Mutating a nanobody against IraM

The target was the anti-adapter protein IraM from Enterobacteriaceae.

Target sequence: MEWIVIDTVICSSSGITFSTVWNKIKLILWYQSDVFLPPGSTFTPINSGIIMNNKQIPLTIYNVTPFNKRFWYLIKNNKDCPGKSVKTKSICPNNQCMLTICPYGLYK

Starting nanobody, numbered sequentially rather than by an antibody scheme: QVQLQESGGGLVQAGGSLRLSCAASGYTVSRGMVGWYRQAPGKEREFVAAINNGDITDYADSVKGRFTISRDNAKNTVYLQMNSLKPEDTAVYYCAAFDIRRLSFAYWGQGTQVTVSS

Computed backbone of the complex, before any changes:
Amino acid sequence: MEWIVIDTVICSSSGITFSTVWNKIKLILWYQSDVFLPPGSTFTPINSGIIMNNKQIPLTIYNVTPFNKRFWYLIKNNKDCPGKSVKTKSICPNNQCMLTICPYGLYK
Amino acid sequence: QVQLQESGGGLVQAGGSLRLSCAASGYTVSRGMVGWYRQAPGKEREFVAAINNGDITDYADSVKGRFTISRDNAKNTVYLQMNSLKPEDTAVYYCAAFDIRRLSFAYWGQGTQVTVSS
């Protein structure tokens, strides 16, 4: 049972990552992981996370929703992660980000 | 353990309406995700609609604008309002509940038959 990642958005202010995933149904996963799941990657769920590229990756799923186009646009445009809007490589305005590595290249 | 019981199926004329109900026990619909699937004879089971704990919904393209999924948290029940029914909507309709730990619809009802005559 293999899932395909379509898109991934990180909300660093909350520490929640959102991925749109596909396996006969399209879902939005709400989760925490130290590993970014790129679009086009595939994974298999296991009890403690996922298997991706034959490696076990810890991943905590908080919620799952049906895919909804308007909801996905709200997630992508959510102002909770100010780093998405920052054009320069500078200090992130959000000092409570829980990610160890910023996907936008900002510094804590 | 989780039990899902569908009701509301039956025979209806094309253009008519039906409302299906899915009563859950052992699963709190306000904290999870519940969906409807259908299976016509000789075909694979297909997705119809789903609703989660935040009232985020999705529908198959074939039913958008005609079907509405909803829930009543006090009754722990999910509904599928089916309007403008067509003969191709004829199928057994199944309620399914999502298990986040398995990342799948792991719990299924026994199904209710919907037959739409021309």

All structures and changes in binding described here were predicted, not measured.

Round 1 mutated the binder's threonine 57 to isoleucine, in CDR2, where the backbone hydrogen-bonded to target Asn68. The variant was predicted to bind better and became the running best. Ile57 kept the same backbone bond, so the contacts did not explain the gain.

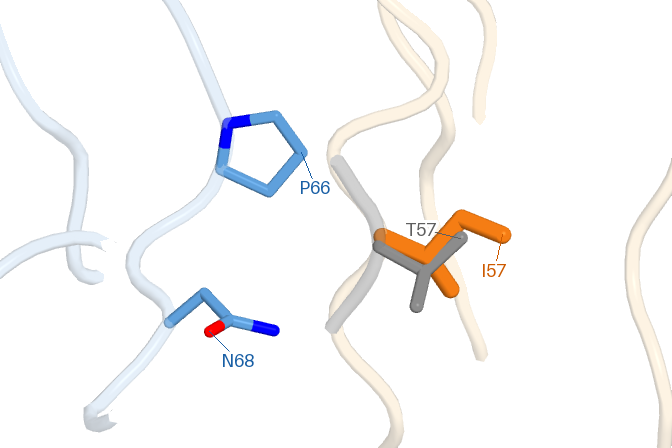
Threonine 57 (gray) to isoleucine (orange), with target Pro66 and Asn68 in blue. Only one of the repeated predictions is pictured each time, with dashes for its possible hydrogen bonds; a bond that most other predictions lack is treated as absent in the text.

Round 2 changed isoleucine 56 to tyrosine. This CDR2 residue lay against target Thr65, Pro66, Asn68 and Phe71. With tyrosine, predicted binding weakened sharply, and Ile56 stayed. The ring left Pro66 and Asn68 and reached target Trp30, Thr100 and Ile101. New hydrogen bonds formed, but those from binder Asn53 to target Asn63 and binder Ile57 to target Asn68 disappeared. The larger side chain probably pushed the loop out of place.

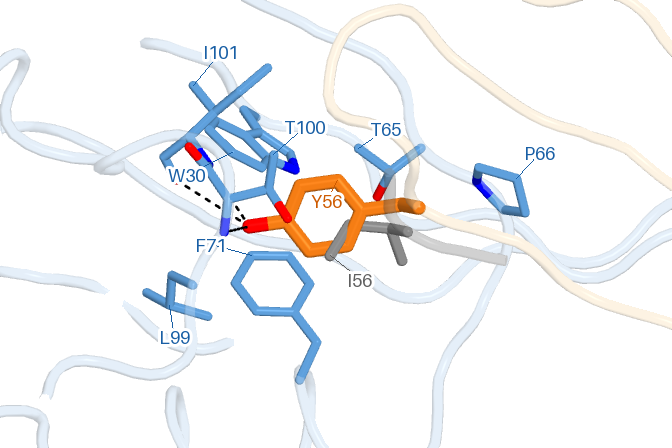
Isoleucine 56 to tyrosine, with target Trp30, Thr65, Pro66, Phe71, Thr100 and Ile101.

Round 3 took alanine 50 to aspartate, at a CDR2 position touching target Pro66. When this mutation entered the running best, computed binding declined steeply, so it was dropped. No reliable bound structure emerged. Burying a charge against the nonpolar proline ring was probably costly.

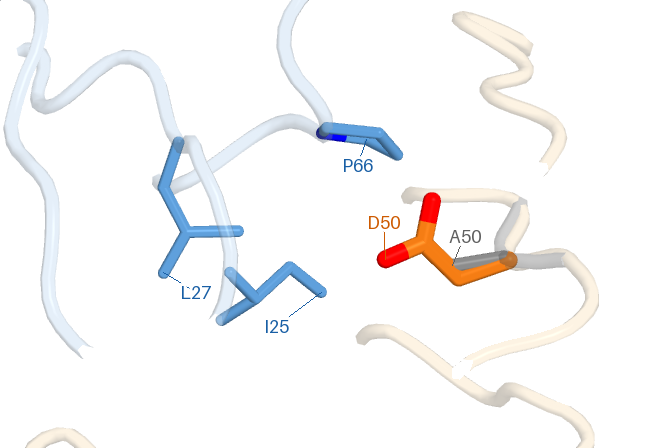
Alanine 50 to aspartate, overlaid on the earlier pose, with target Ile25, Leu27 and Pro66.

Round 4 changed leucine 103 to valine in CDR3. The leucine sat among target Trp3, Leu29, Phe43 and Pro45. This variant was expected to bind about as well and was not adopted. Valine lost Leu29 and Phe43, but new backbone hydrogen bonds, from Val103 to target Trp3 and binder Asn53 to target Thr100, may have compensated.

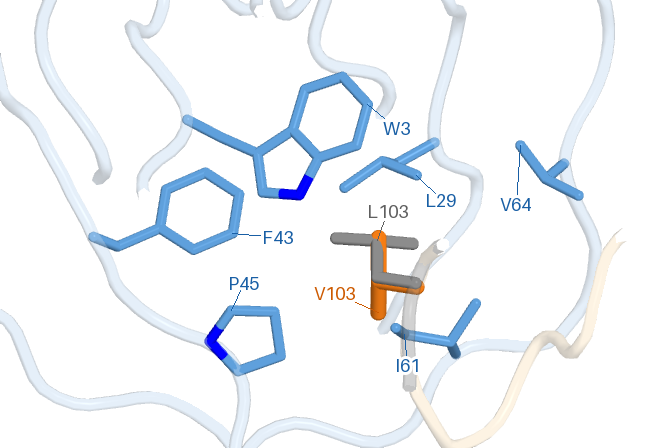
Leucine 103 to valine, with target Trp3, Leu29, Phe43 and Pro45.

Round 5 combined glycine 54 to tyrosine with leucine 103 to tryptophan. Gly54, in CDR2, had no lasting contact, while Leu103 occupied the hydrophobic patch around target Trp3. With the pair, modelled binding improved, and both were carried forward. Tyr54 met target Trp30, Asn63, Ile101 and Gly105, and Trp103 added target Ile61 to the leucine's partners. Both plausibly buried more nonpolar surface, but neither could be credited alone.

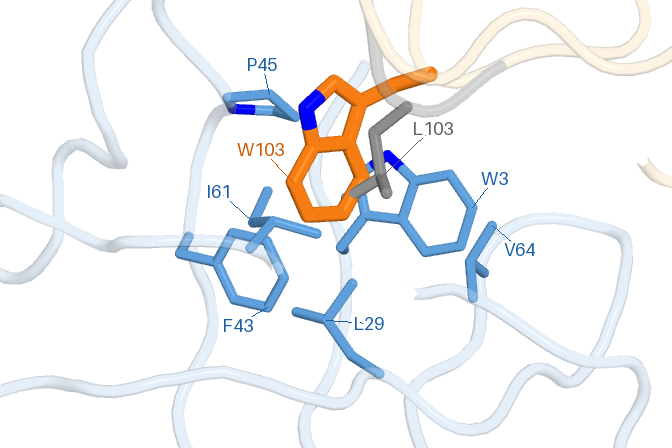
Leucine 103 to tryptophan, with target Trp3, Leu29, Phe43, Pro45 and Ile61.

Round 6 mutated aspartate 58 to tryptophan, where CDR2 rested on target Phe67. When tryptophan was introduced, predicted binding fell greatly, and Asp58 remained. The complex could not be modelled with confidence. An aromatic pairing looked chemically reasonable, but this site may have needed a polar or charged group.

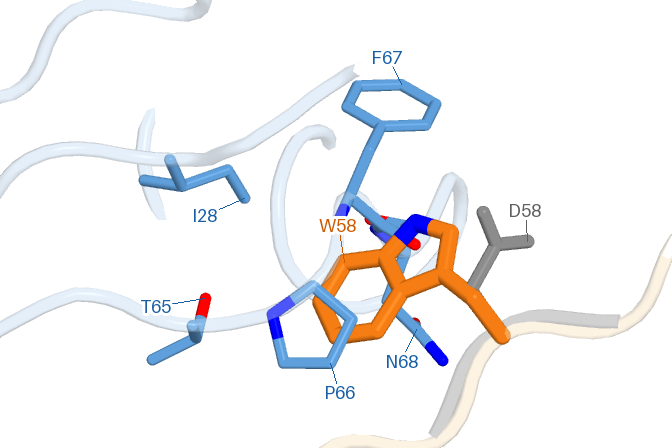
Aspartate 58 to tryptophan, overlaid on the earlier pose, with target Pro66, Phe67 and Asn68.

Round 7 changed asparagine 52 to tyrosine in CDR2. The asparagine hydrogen-bonded to the backbone of target Val64 and touched Thr65 and Pro66. The prediction for this variant was much weaker binding, and it was discarded. Its position on the target was uncertain, perhaps because a ring could not fit so close to the target's backbone.

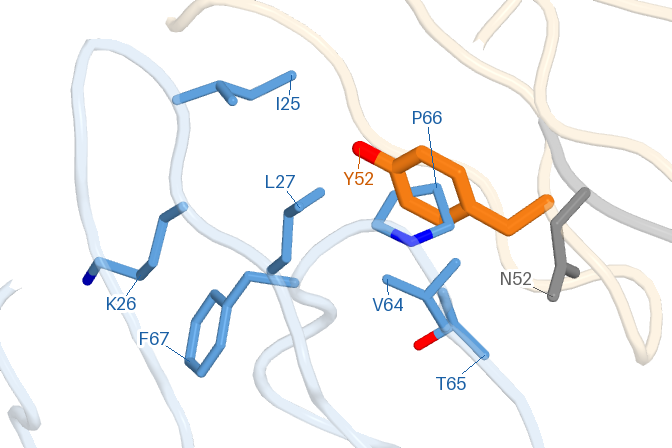
Asparagine 52 to tyrosine, overlaid on the earlier pose, with target Val64, Thr65 and Pro66.

Round 8 took phenylalanine 105 to tyrosine, where CDR3 covered target Ile25. With the added hydroxyl, computed binding improved, and Tyr105 joined the running best. The ring stayed on Ile25, which binder Phe98 now touched too. The hydroxyl showed no hydrogen bond to the target, so closer packing was the likelier reason.

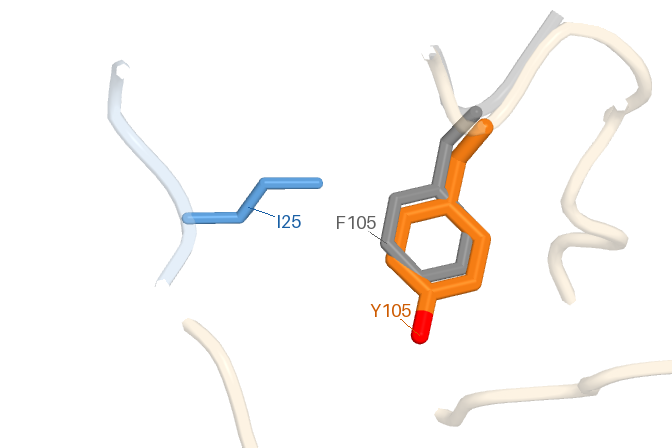
Phenylalanine 105 to tyrosine, with target Ile25.

Round 9 changed aspartate 58 to leucine, beside target Phe67. When leucine went into the running best, modelled binding declined severely, and the mutation was rejected. There was no dependable structure to inspect. Because leucine is near aspartate in size, losing the carboxylate seemed a better explanation than bulk for both mutations tried here.

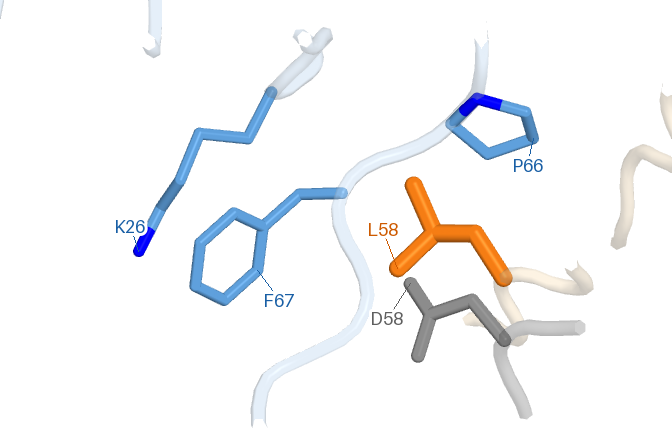
Aspartate 58 to leucine, with target Lys26, Pro66 and Phe67.

Round 10 mutated asparagine 52 to leucine, removing the amide that bonded to target Val64 alongside Thr65 and Pro66. This variant was predicted to bind far worse and was set aside. Leu52 touched only Pro66, and the nanobody shifted. CDR3 gained contacts, but Met33 in CDR1 lost target Leu27 and Val64, and binder Ala50 lost target Pro66. A branched, nonpolar side chain apparently fitted poorly beside the target's backbone.

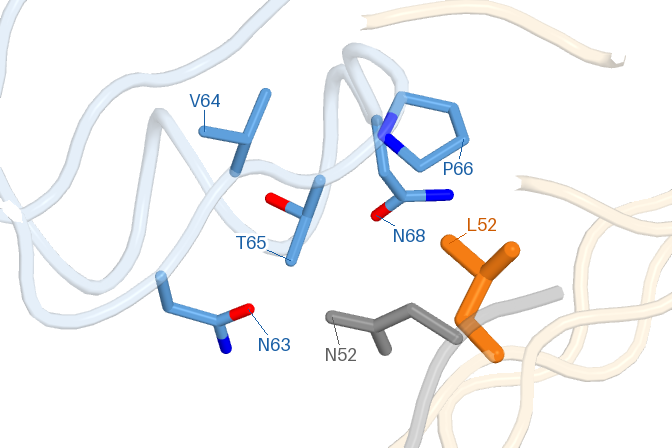
Asparagine 52 to leucine, with target Val64, Thr65 and Pro66.

Round 11 changed tyrosine 105 to aspartate, replacing the ring on target Ile25. With aspartate, expected binding weakened greatly, so Tyr105 stayed. The nanobody could not be placed reliably. A short, charged side chain was presumably a poor cover for a hydrophobic residue.

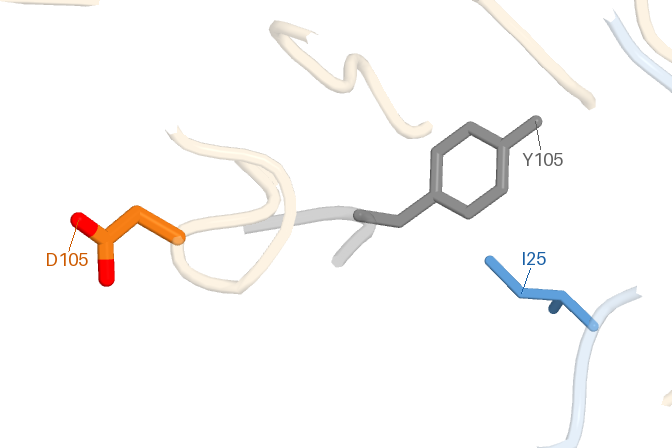
Tyrosine 105 to aspartate, overlaid on the earlier pose, with target Ile25.

Round 12 paired isoleucine 57 to lysine with aspartate 58 to leucine. Ile57 bonded through its backbone to target Asn68, and Asp58 touched target Phe67. When both were introduced, predicted binding dropped steeply, and neither was kept. No trustworthy complex resulted. Leu58 alone had caused a large loss, so the lysine's effect remained unknown.

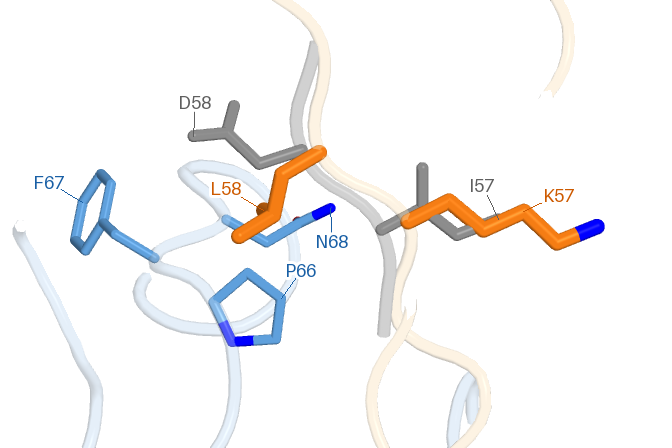
Isoleucine 57 to lysine and aspartate 58 to leucine, overlaid on the earlier pose, with target Pro66, Phe67 and Asn68.

Round 13 took isoleucine 56 to valine, shortening the residue against target Thr65, Pro66, Asn68 and Phe71. The variant came out about the same in computed binding, and Ile56 was retained. Valine lost only Asn68, suggesting that a compact, branched hydrophobic residue supplied most of what this site needed.

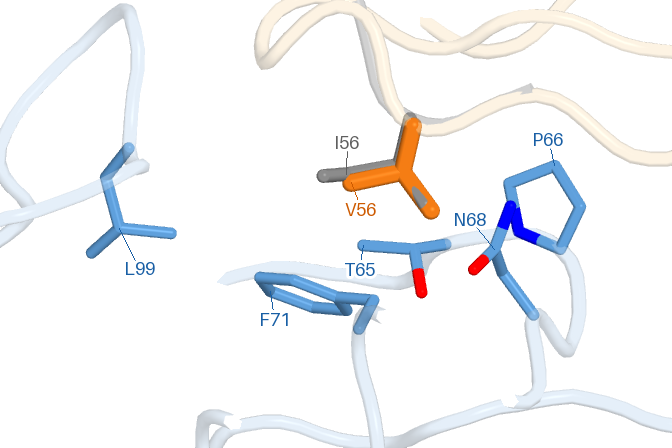
Isoleucine 56 to valine, with target Thr65, Pro66, Asn68 and Phe71.

Round 14 changed tyrosine 54 to leucine. In the running best, Tyr54 touched target Trp30, Asn63, Ile101, Cys102 and Pro103, and its backbone bonded to Thr100. With leucine, predicted binding held steady, and Tyr54 stayed. Leu54 contacted only Trp30, so the tyrosine's other contacts probably contributed little.

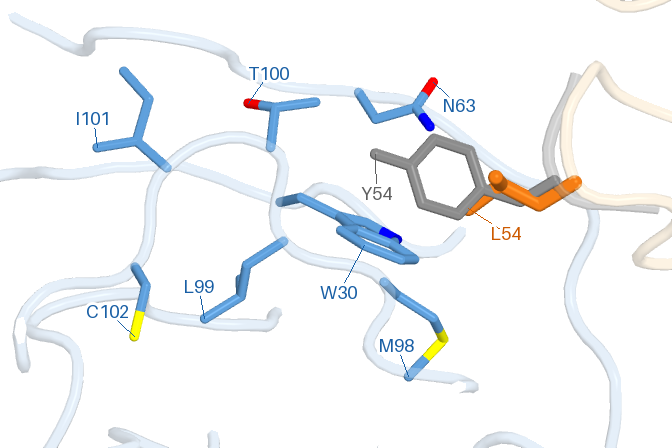
Tyrosine 54 to leucine, with target Trp30, Asn63, Thr100, Ile101 and Cys102.

Round 15 mutated isoleucine 56 to serine, at the site formed by target Thr65, Pro66, Asn68 and Phe71. When serine entered the running best, modelled binding declined sharply, and it was dropped. The bound arrangement was unresolved. Serine was probably too small and polar to provide the packing that isoleucine and valine did.

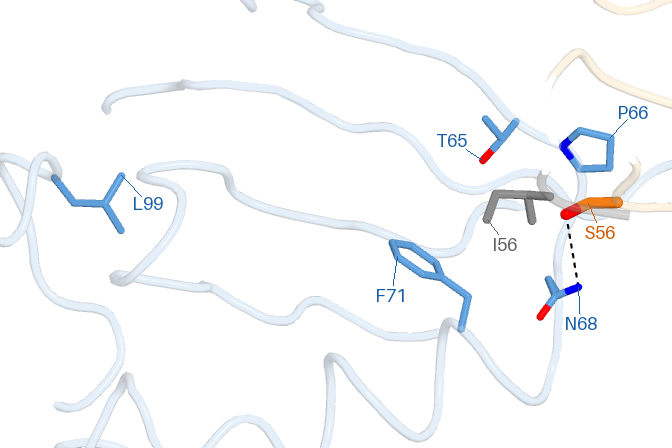
Isoleucine 56 to serine, with target Thr65, Pro66, Asn68 and Phe71.

Round 16 changed asparagine 52 to serine, again replacing the residue that bonded to target Val64 and lay against Thr65 and Pro66. This variant was predicted to bind better and became the running best. Ser52 kept Thr65 and Pro66 without the hydrogen bond. Binder Ile56 gained target Trp30, while binder Met33 and Tyr54 lost target Val64 and Asn63, respectively. Set beside tyrosine and leucine, serine suggested that being small and polar mattered more here than the bond.

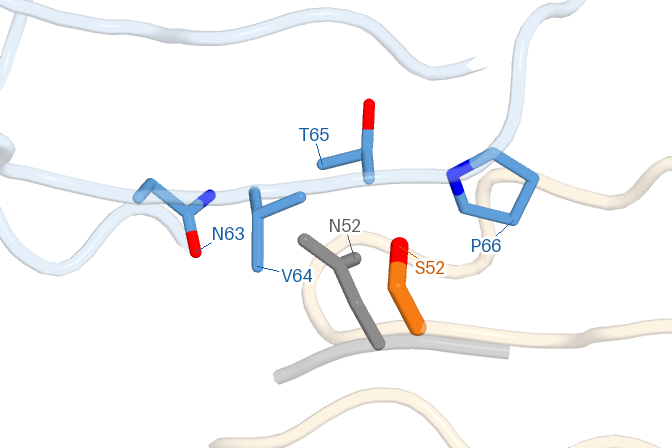
Asparagine 52 to serine, with target Asn63, Val64, Thr65 and Pro66.

Round 17 combined asparagine 53 to lysine with isoleucine 56 to leucine, both in CDR2. Asn53 hydrogen-bonded to target Asn63, and Ile56 touched target Trp30, Thr65, Pro66, Asn68 and Phe71. With the pair, computed binding weakened, and neither was adopted. Lys53 only grazed Asn63 and Thr65, while Leu56 traded Trp30 and Pro66 for target Leu99. The lost bond, the altered packing or both could have been responsible.

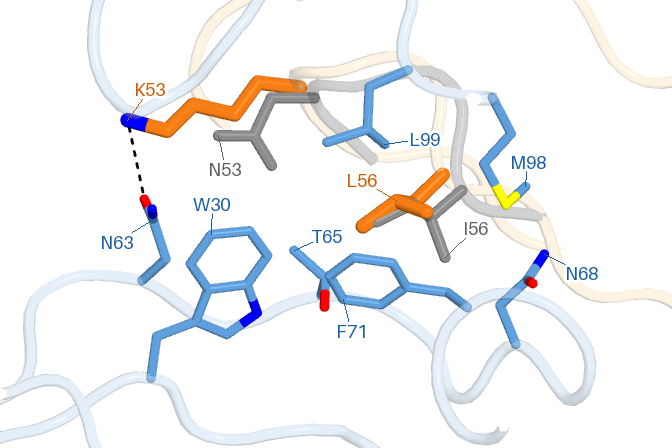
Asparagine 53 to lysine and isoleucine 56 to leucine, with target Trp30, Asn63, Thr65, Phe71 and Leu99.

Round 18 took tyrosine 105 to arginine, at the contact with target Ile25. When arginine was introduced, predicted binding fell greatly, and Tyr105 remained. No convincing structure emerged. Since both charges had fared badly here, the site probably favored an uncharged ring.

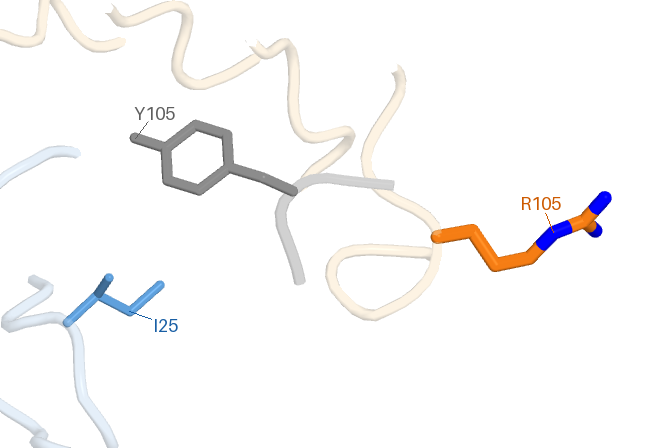
Tyrosine 105 to arginine, overlaid on the earlier pose, with target Ile25.

The overall best was the design from round 16, carrying Ser52, Tyr54, Ile57, Trp103 and Tyr105. It was predicted to bind far better than the starting nanobody, with a confidently modelled interface.

Final sequence: QVQLQESGGGLVQAGGSLRLSCAASGYTVSRGMVGWYRQAPGKEREFVAAISNYDIIDYADSVKGRFTISRDNAKNTVYLQMNSLKPEDTAVYYCAAFDIRRWSYAYWGQGTQVTVSS

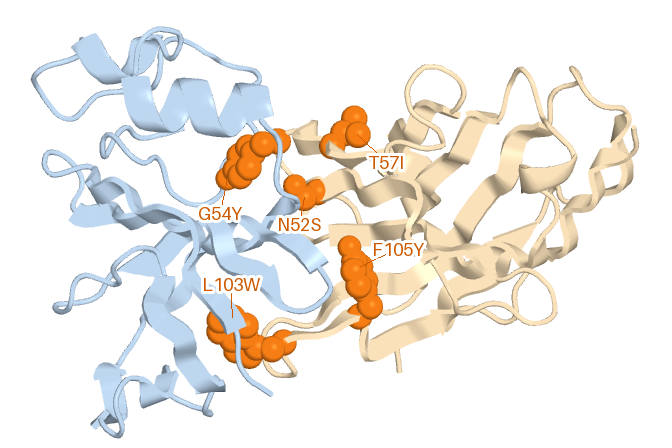
The final complex, with the target pale blue, the binder pale orange and the mutated side chains as orange spheres.

Taken together, the predictions favored a close-fitting CDR2 along target residues 63 to 71. That meant small, uncharged Ala50 against target Pro66, small, polar Ser52 beside it, and isoleucine or valine at binder position 56. The best design also kept hydrogen bonds from Asn53 to target Asn63 and from the Ile57 backbone to target Asn68. Isoleucine was preferred to threonine at 57, and tyrosine or leucine served at 54, against target Trp30. Aspartate was favored at 58, although it was not among the final contacts.

In CDR3, the predictions favored nonpolar surface over the target's hydrophobic patches. Tyr105 and the unmutated Phe98 covered target Ile25. Trp103, whose benefit was seen only together with Tyr54, spanned target Trp3, Leu29, Phe43, Pro45 and Ile61. The binder changes to avoid, by these predictions, were aspartate at 50, bulky or nonpolar residues at 52, a large ring or a small polar residue at 56, hydrophobic replacements at 58, and either charge at 105.